Designing a minibinder against an Imperialibacter DUF4304 protein

The target is a DUF4304 domain-containing protein from Imperialibacter, possibly just one domain of it: MDEAIKEIVIPFLRAKDFKGSYPNFRRENGDQLNLLVFQFSMYAPRFVVEISNCPANGYTTSWGTSLKPSECRVHYMAERLRIGSIKAKTDYWYKFEQMSIFGSVFKKRATELLDNWNEAEEWWKQNPFRAN

The starting design is a 90-residue minibinder: MDIDDLDAVLRRAEDAIMVEIETRDPDRLLRRLRRYARRLRGYDVYIKPLRRRNGRGRVPYIELLIIRRGGGSIEDVFTSPYYVELRRLR

A model of the two together, with the target as the first chain:
Amino acid sequence: MDEAIKEIVIPFLRAKDFKGSYPNFRRENGDQLNLLVFQFSMYAPRFVVEISNCPANGYTTSWGTSLKPSECRVHYMAERLRIGSIKAKTDYWYKFEQMSIFGSVFKKRATELLDNWNEAEEWWKQNPFRAN
Amino acid sequence: MDIDDLDAVLRRAEDAIMVEIETRDPDRLLRRLRRYARRLRGYDVYIKPLRRRNGRGRVPYIELLIIRRGGGSIEDVFTSPYYVELRRLR
Repeated sequence: MDEAIKEIVIPFLRAKDFKGSYPNFRRENGDQLNLLVFQFSMYAPRFVVEISNCPANGYTTSWGTSLKPSECRVHYMAERLRIGSIKAKTDYWYKFEQMSIFGSVFKKRATELLDNWNEAEEWWKQNPFRAN
Repeated sequence: MDIDDLDAVLRRAEDAIMVEIETRDPDRLLRRLRRYARRLRGYDVYIKPLRRRNGRGRVPYIELLIIRRGGGSIEDVFTSPYYVELRRLR
């Protein structure tokens, strides 16, 4: 699955102006930093793609750590979306089987992520980081 | 999943595990997880609430991060493509 992500998804993210190193990516968008992370299960052949927002100039965690924009990650944020979960109306995993004889399952999962991309773009627009 | 099953999950993880637990009562779950964390030896335990949007609203979760002392830092975990397990406690 990592190879399909690198071959299909990462070039797509770069074309959308995302920076960063796998598995964490960021994109400056006005006063927001759009955040994205890939997370693979330890226990099953599946992954999630999760997104969030933070201020474009950085974020200070609730335990006092100040993060530069390059250090901001979804994992530090409390408000999140797993890409695909709005359409599915529940948590959404990209599932693959390790016993696939043909590599098409890996490419299919990466393509499914791209098909859900409008959900991510809409969420980033509608859920800017706001200090409460 | 019962909270006592966390010991079994920890045995499968070598240095660290991140568990996210959906709950209707985050205050009660926080209290239970803090009691569990106090009995752990040799681990750093981090517990934080989070919310995820799905279809019709924001769903509360608690994220539990357990790191073996000497096994790494929070930053090491967050820069790994490591699995985030979604569980529901009874």

The site centres on the target's strand from E79 to R82 and the nearby helix carrying H75 and Y76. It extends to a second strand around F40 and to loops bearing Y22, W63 and T90. The binder approaches mainly with its second strand, its third helix and the loop after that helix.

Every structure and outcome here is a computed prediction, and none comes from an assay. Each variant is compared with the incumbent, the best design up to that point. Target residues are labelled as such, and all others belong to the binder.

Q: What does K48Q, in the binder's second strand, do?

A: It outperforms the starting design in silico and becomes the incumbent. K48 hydrogen-bonds to the backbone of target H75, but holds a positive charge near target R80. Glutamine only brushes this patch, while R53 gains contact with target I86. Relief of the repulsion is a plausible reason for the gain.

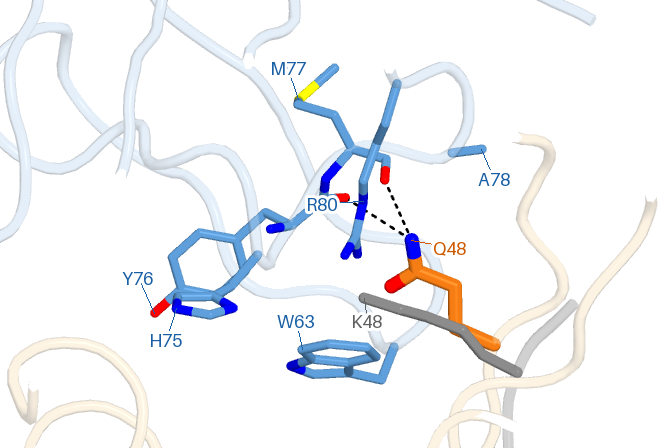
K48Q near target W63, H75, Y76 and R80, with the old side chain gray, the new one orange and the target's residues blue. Only one of the repeated predictions is pictured each time, with dashes for its possible hydrogen bonds; the text goes by what most predictions agree on, which may be fewer bonds.

Q: How does N54T fare, farther along that strand?

A: This variant outperforms the incumbent in silico and is carried forward. Asparagine rests against target T90, and threonine keeps that contact while also reaching target S85. Its branched side chain favours strands and offers a methyl group for packing, either of which may help.

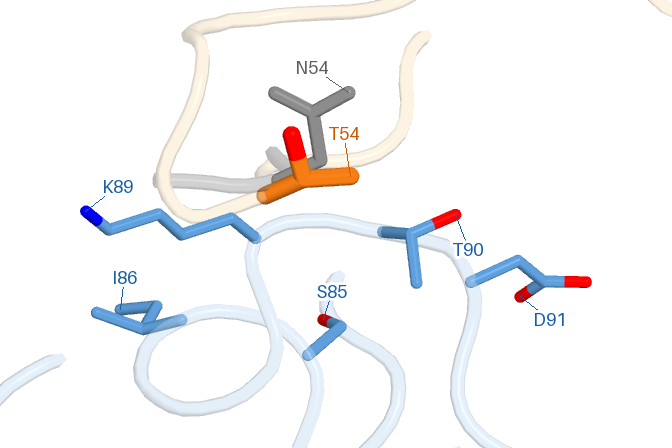
N54T beside target S85, K89 and T90.

Q: What happens with R51M, also in the second strand?

A: The variant runs about level with the incumbent in silico and is not kept. Like arginine, methionine pairs its backbone with target A78 and R80 and lies against target E79. In this design, the backbone and a long side chain seem to matter more than the charge.

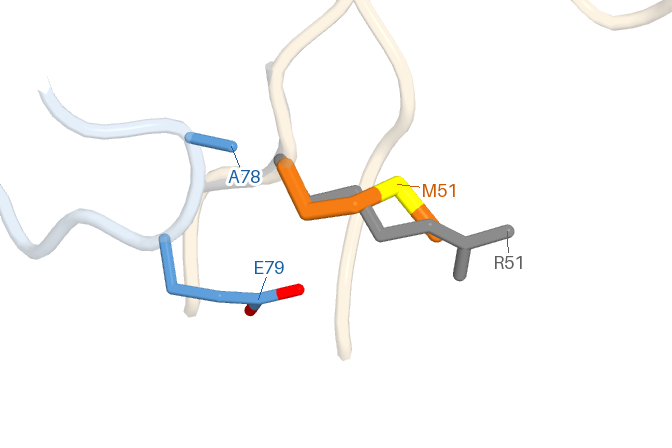
R51M beside target A78 and E79.

Q: What comes of R56K/Y61N/E75A, in a loop, the third strand and the third helix?

A: The combination underperforms in silico by a wide margin. K56 trades arginine's hydrogen bond to the backbone of target K89 for contact with target T90, and N61 loses tyrosine's faint touch on target D91. A75 bonds to target R73 through its backbone, but lacks glutamate's salt bridge to that residue and its hydrogen bond to target Y76. R51 also loses its pairing with target R80. The blame cannot be assigned to one substitution.

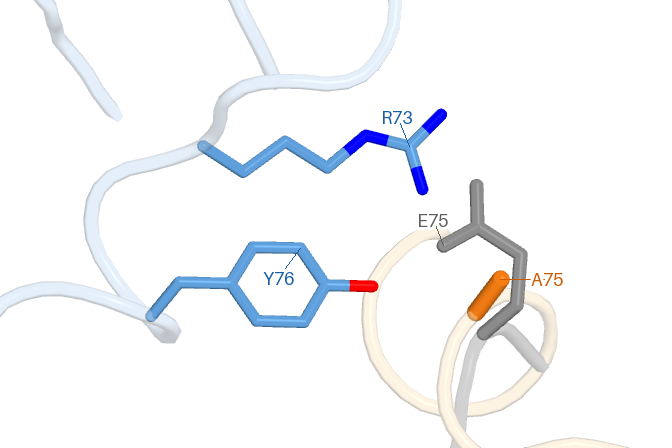
E75A beside target R73 and Y76.

Q: And R52Q, in the second strand?

A: In silico it underperforms the incumbent. R52 forms a salt bridge with target E50 and lies against target R82, despite the positive charge of that residue and target R80. Glutamine turns to target E79 instead, and the backbone pairing along the strand shifts. The bridge is probably worth more than the repulsion costs.

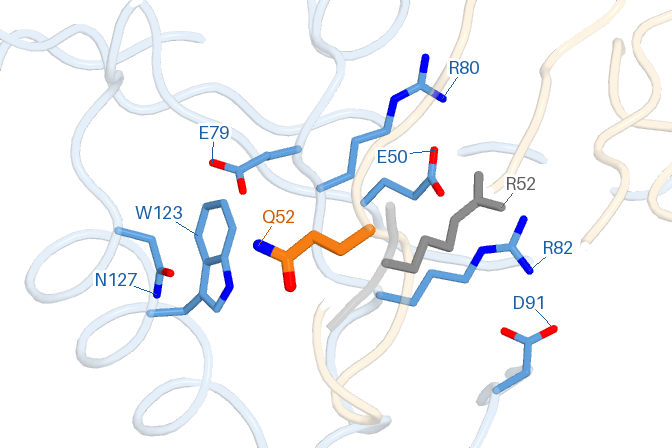
R52Q among target E50, E79, R80 and R82.

Q: How does R87A, in the fourth strand, compare?

A: It underperforms in silico. R87 sits near the like-charged target R46, whereas alanine makes no lasting contact with the target. T54 slips off target S85, but the contacts do not really explain why removing an apparent repulsion should hurt.

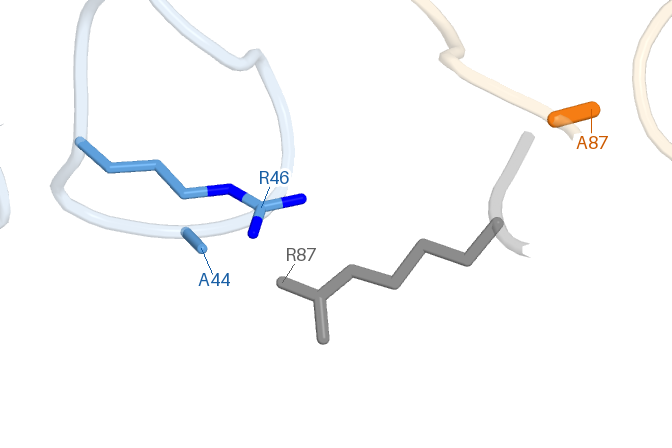
R87A near target A44 and R46.

Q: What follows from reversing a charge in the third helix with E75R?

A: The incumbent stays, as E75R underperforms it in silico. Arginine finds a salt bridge with target E71, but gives up glutamate's bridge to target R73 and hydrogen bond to target Y76. Farther away, Y82 loses contact with target M42. The new ion pair apparently cannot replace the old arrangement.

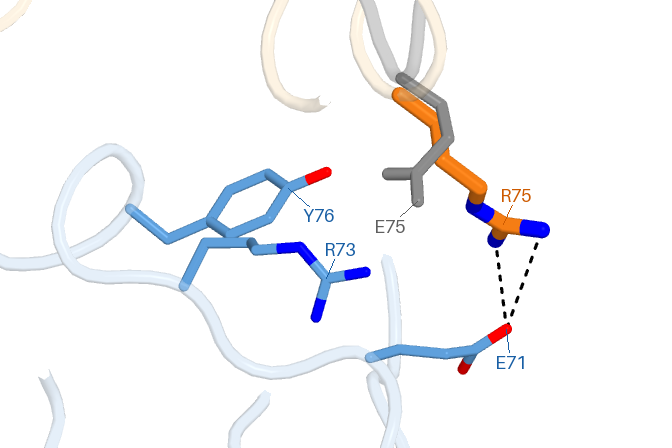
E75R with target E71, R73 and Y76.

Q: What about a reversal in the second strand, R52E?

A: This one underperforms heavily in silico. Glutamate might seem suited to target R80 and R82, yet it forms a salt bridge with neither and only grazes target A78 and R80. The bridge to target E50 is gone, and R53 comes away from target I86 and W123. As with glutamine, losing that bridge is a likely cause, perhaps worsened by putting an acid near an acid.

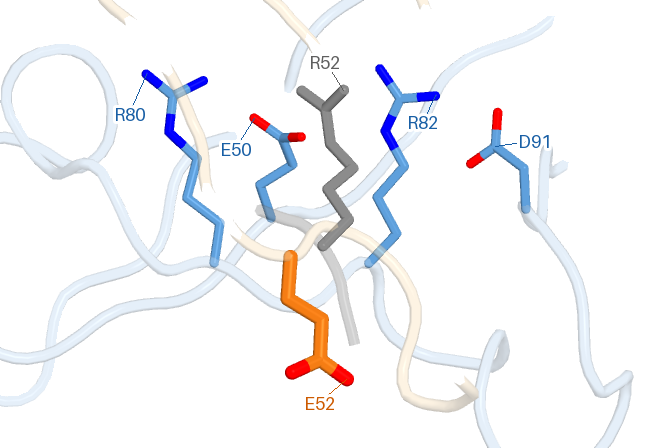
R52E among target E50, R80 and R82.

Q: What does Y82K do in the loop after the third helix?

A: The variant underperforms severely in silico. Tyrosine's ring lies against target F40 and M42, while lysine keeps only a glancing contact with the methionine. A flexible, charged side chain is presumably a poor cover for this nonpolar patch.

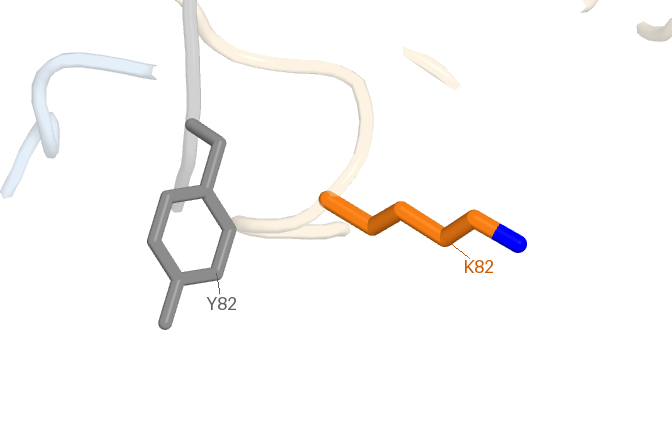
Y82K with the old binder laid onto the new pose, and no target residue close enough to be drawn.

Q: How does E20Y fare in the first strand?

A: It underperforms the incumbent in silico. E20 forms salt bridges with target R80 and R82, although the acidic target E50 is close. Tyrosine hydrogen-bonds to target Q39 and R80 and leans on the glutamine. These neutral contacts appear to be worth less than an acid facing the arginines.

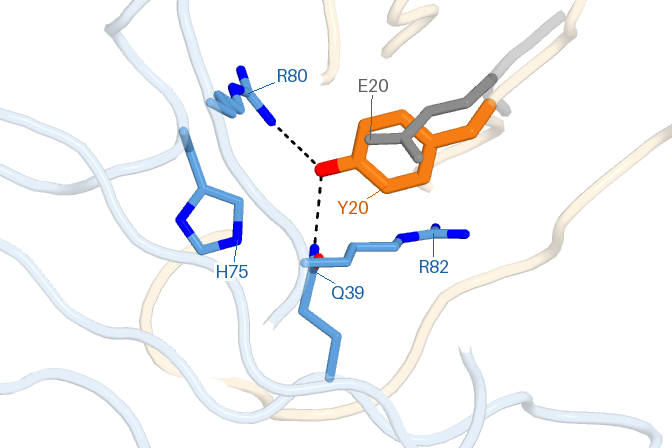
E20Y with target Q39, R80 and R82.

Q: What results from R53Q/G71V/Y83L, in the second strand and two loops?

A: Together they outperform the incumbent in silico, and all three are carried forward. Q53 keeps the backbone pairing with target R80 and the contact with target I86, leaves target L81, and hydrogen-bonds to target W123 where arginine simply rested against it. Position 71 stays clear of the target. L83 retains contact with target Q39 and backbone pairing with target F40, but sheds tyrosine's links to target M42, R82 and W93. R51 gains a salt bridge with target E79. The credit belongs to the set, since no member is tested alone.

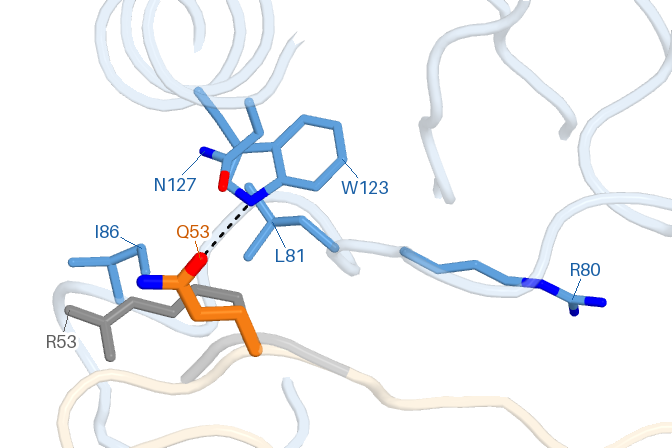
R53Q with target R80, L81, I86 and W123.

Q: What does E63K, in the third strand, change?

A: Performance in silico is about the same, and E63 stays. Lysine replaces a salt bridge to target R80 with a like-charge approach, but takes over from Q48 in hydrogen-bonding to the backbone of target H75. Q48 moves to the backbone of target Y76. These rearrangements may offset the lost bridge, which seems dispensable.

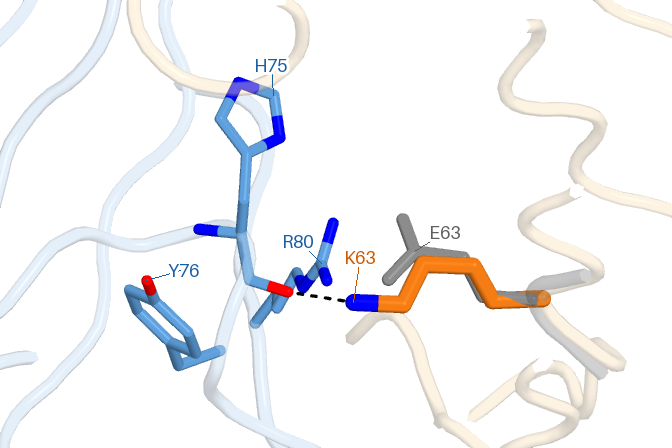
E63K with target H75, Y76 and R80.

Q: How does L50I compare, back in the second strand?

A: It neither outperforms nor underperforms to any real degree in silico, so leucine is retained. Both side chains nestle against target A78 and R80, suggesting that either shape of medium-sized hydrophobic residue fits.

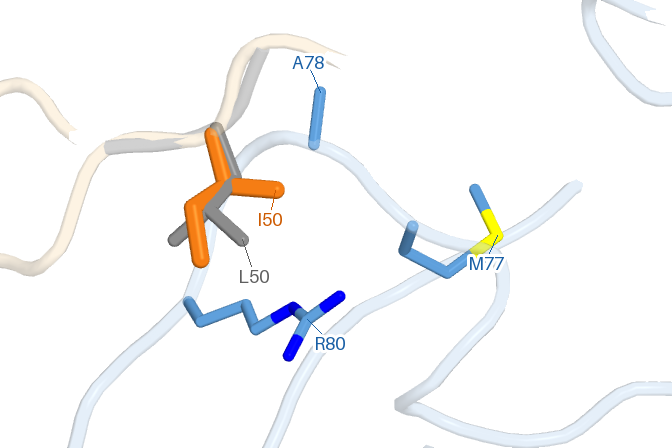
L50I beside target A78 and R80.

Q: What happens with R88D, in the fourth strand?

A: The variant outperforms the incumbent in silico and takes its place. Arginine only skims target D91, and aspartate has no persistent target contact. Elsewhere, E85 gains a salt bridge with target R82, L83 reaches target W93, and T54 returns to target S85. The benefit therefore looks indirect, perhaps arising from how the neighbouring residues settle.

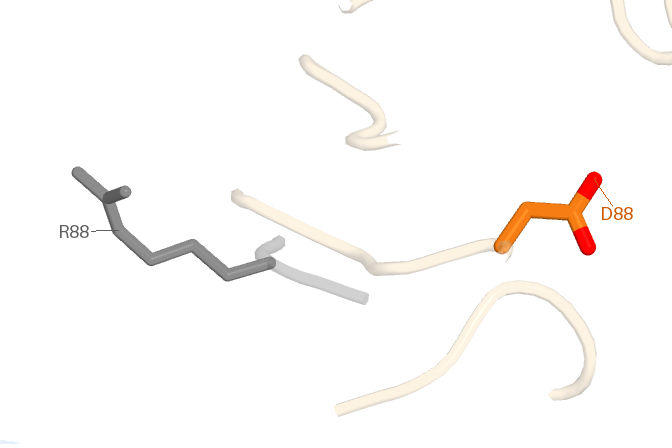
R88D with the old binder laid onto the new pose, and no target residue close enough to be drawn.

Q: And T79S, in the third helix?

A: In silico it roughly matches the incumbent and is not adopted. Threonine lightly brushes target P23, N24 and R73, and serine still brushes the proline and asparagine. The missing methyl group appears to contribute little.

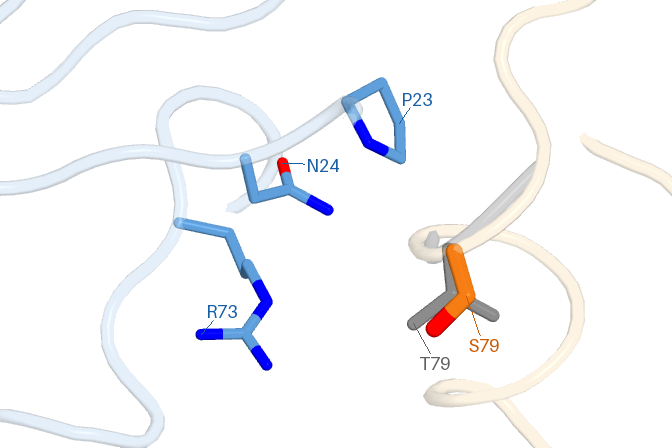
T79S near target P23, N24 and R73.

Q: What is the effect of M18I, in the first strand?

A: M18I underperforms in silico. Both residues contact target H75, but with isoleucine Q53 loses its hydrogen bond to target W123 and I74 leaves target W63, while other contacts appear. A shorter, branched side chain may seat the binder differently, though the local contacts give no clear explanation.

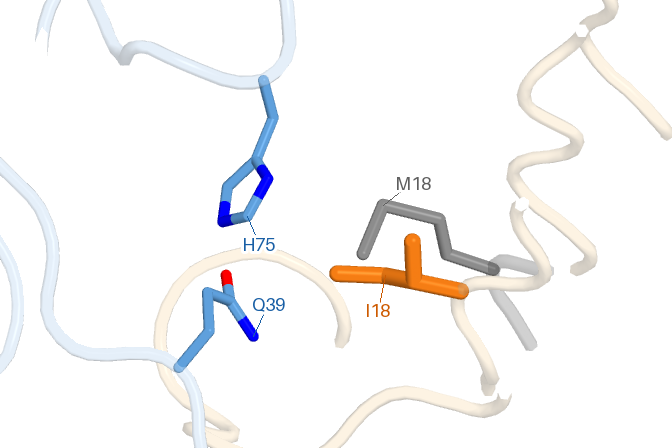
M18I with target Q39 and H75.

Q: How does an aromatic ring fare in the second strand, with R52F?

A: It underperforms the incumbent in silico. Phenylalanine lies against target E50, R80 and R82 and removes the like-charge crowding, but cannot form the salt bridge. The bridge between E75 and target R73 also disappears. Glutamine, glutamate and phenylalanine all fall short here, which points to the positive charge facing target E50 as the feature that matters.

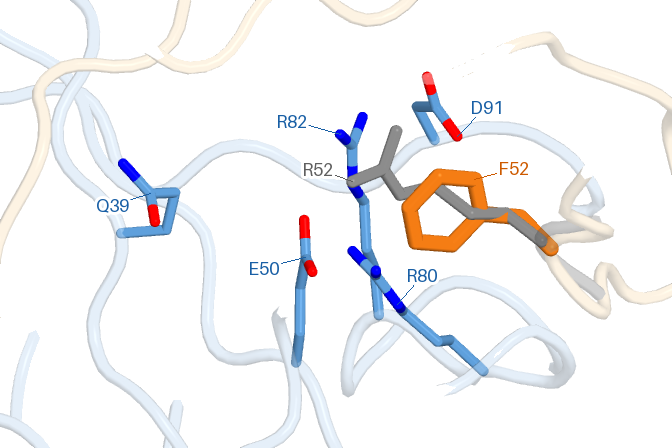
R52F among target E50, R80 and R82.

Q: What comes of R12Q/L50Y/R51V, in the first helix and second strand?

A: The trio falls far behind, underperforming the incumbent in silico. Q12 gains a hydrogen bond to target Y43, and Y50 covers target A78 and R80 as leucine does. V51 preserves the backbone pairing but loses both the packing and the salt bridge with target E79. Unlike methionine, valine may be too short, or tyrosine may crowd the strand, but this variant cannot separate the causes.

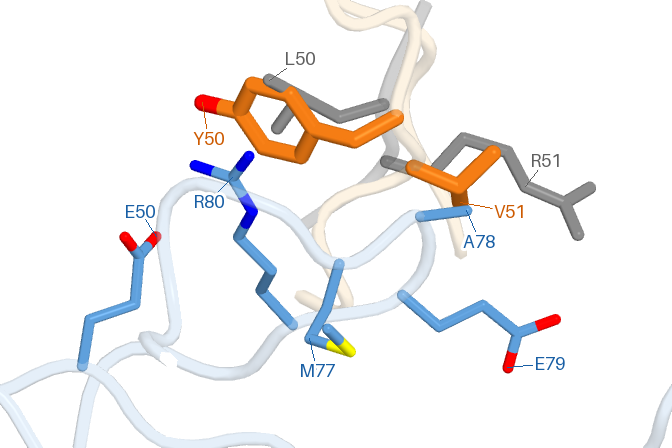
R51V and L50Y with target A78, E79 and R80.

Q: What does Q53N/G55L/S80N do, in the second strand and two loops?

A: It underperforms in silico, and by a large amount. The shorter N53 still pairs with target R80 and touches target W123, but loses the hydrogen bond to that tryptophan and the contact with target I86. L55 meets target K89 yet lacks glycine's backbone pairing with target S85. N80 loses serine's slight contact with target P23, and T54 leaves target S85 and T90. The end of the strand seems to loosen, though no single substitution can be held responsible.

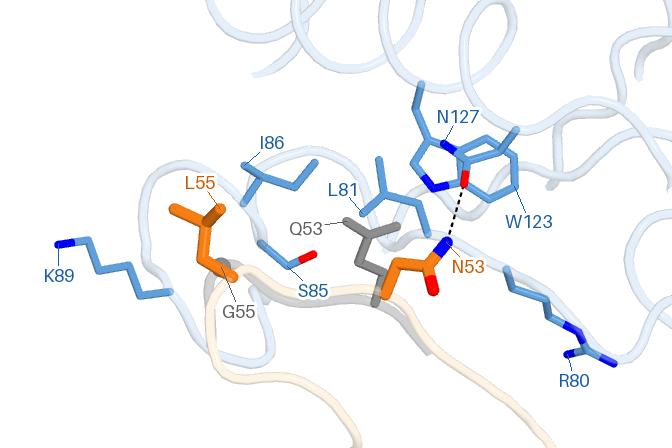
Q53N and G55L with target S85, I86, K89 and W123.

The best design overall carries K48Q/R53Q/N54T/G71V/Y83L/R88D. It greatly outperforms the starting design in silico, and its interface is predicted with confidence.

Its sequence is: MDIDDLDAVLRRAEDAIMVEIETRDPDRLLRRLRRYARRLRGYDVYIQPLRRQTGRGRVPYIELLIIRRGVGSIEDVFTSPYLVELRDLR

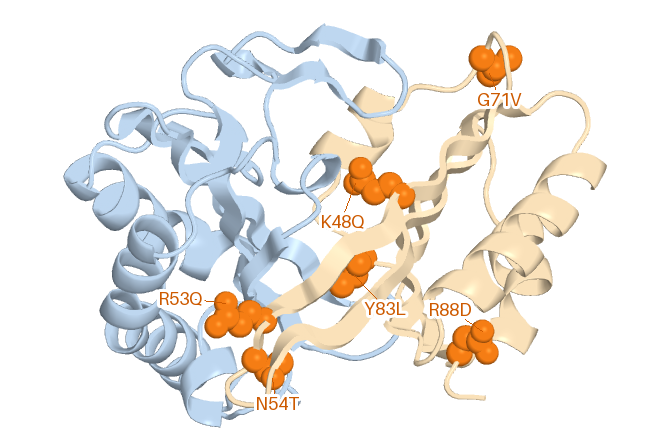
The whole final complex, with the target pale blue, the binder pale orange and side chains that differ from the start as orange spheres.

The predictions favour a binder built around backbone pairing: R51 and Q53 with target A78 and R80, G55 with target S85, and P81 and L83 with target F40 and M42. Along the second strand, they favour glutamine at 48, a medium hydrophobic residue at 50, a long side chain at 51 and threonine at 54. Glutamine at 53 and glycine at 55 suit the model, although both are tested only in combinations.

Charge is best judged partner by partner. The predictions favour arginine at 52 for target E50, glutamate at 20 for target R80 and its surroundings, and glutamate at 75 for target R73, while position 63 tolerates a reversal. For packing, they favour tyrosine at 82 over target F40 and M42, and methionine at 18 against target H75. At the margin, they prefer aspartate at 88 and arginine at 87, for less clear reasons.

The changes they disfavour are replacing the charges at 20, 52 or 75, putting lysine on the nonpolar patch at 82, and removing an arginine merely because another positive charge lies nearby.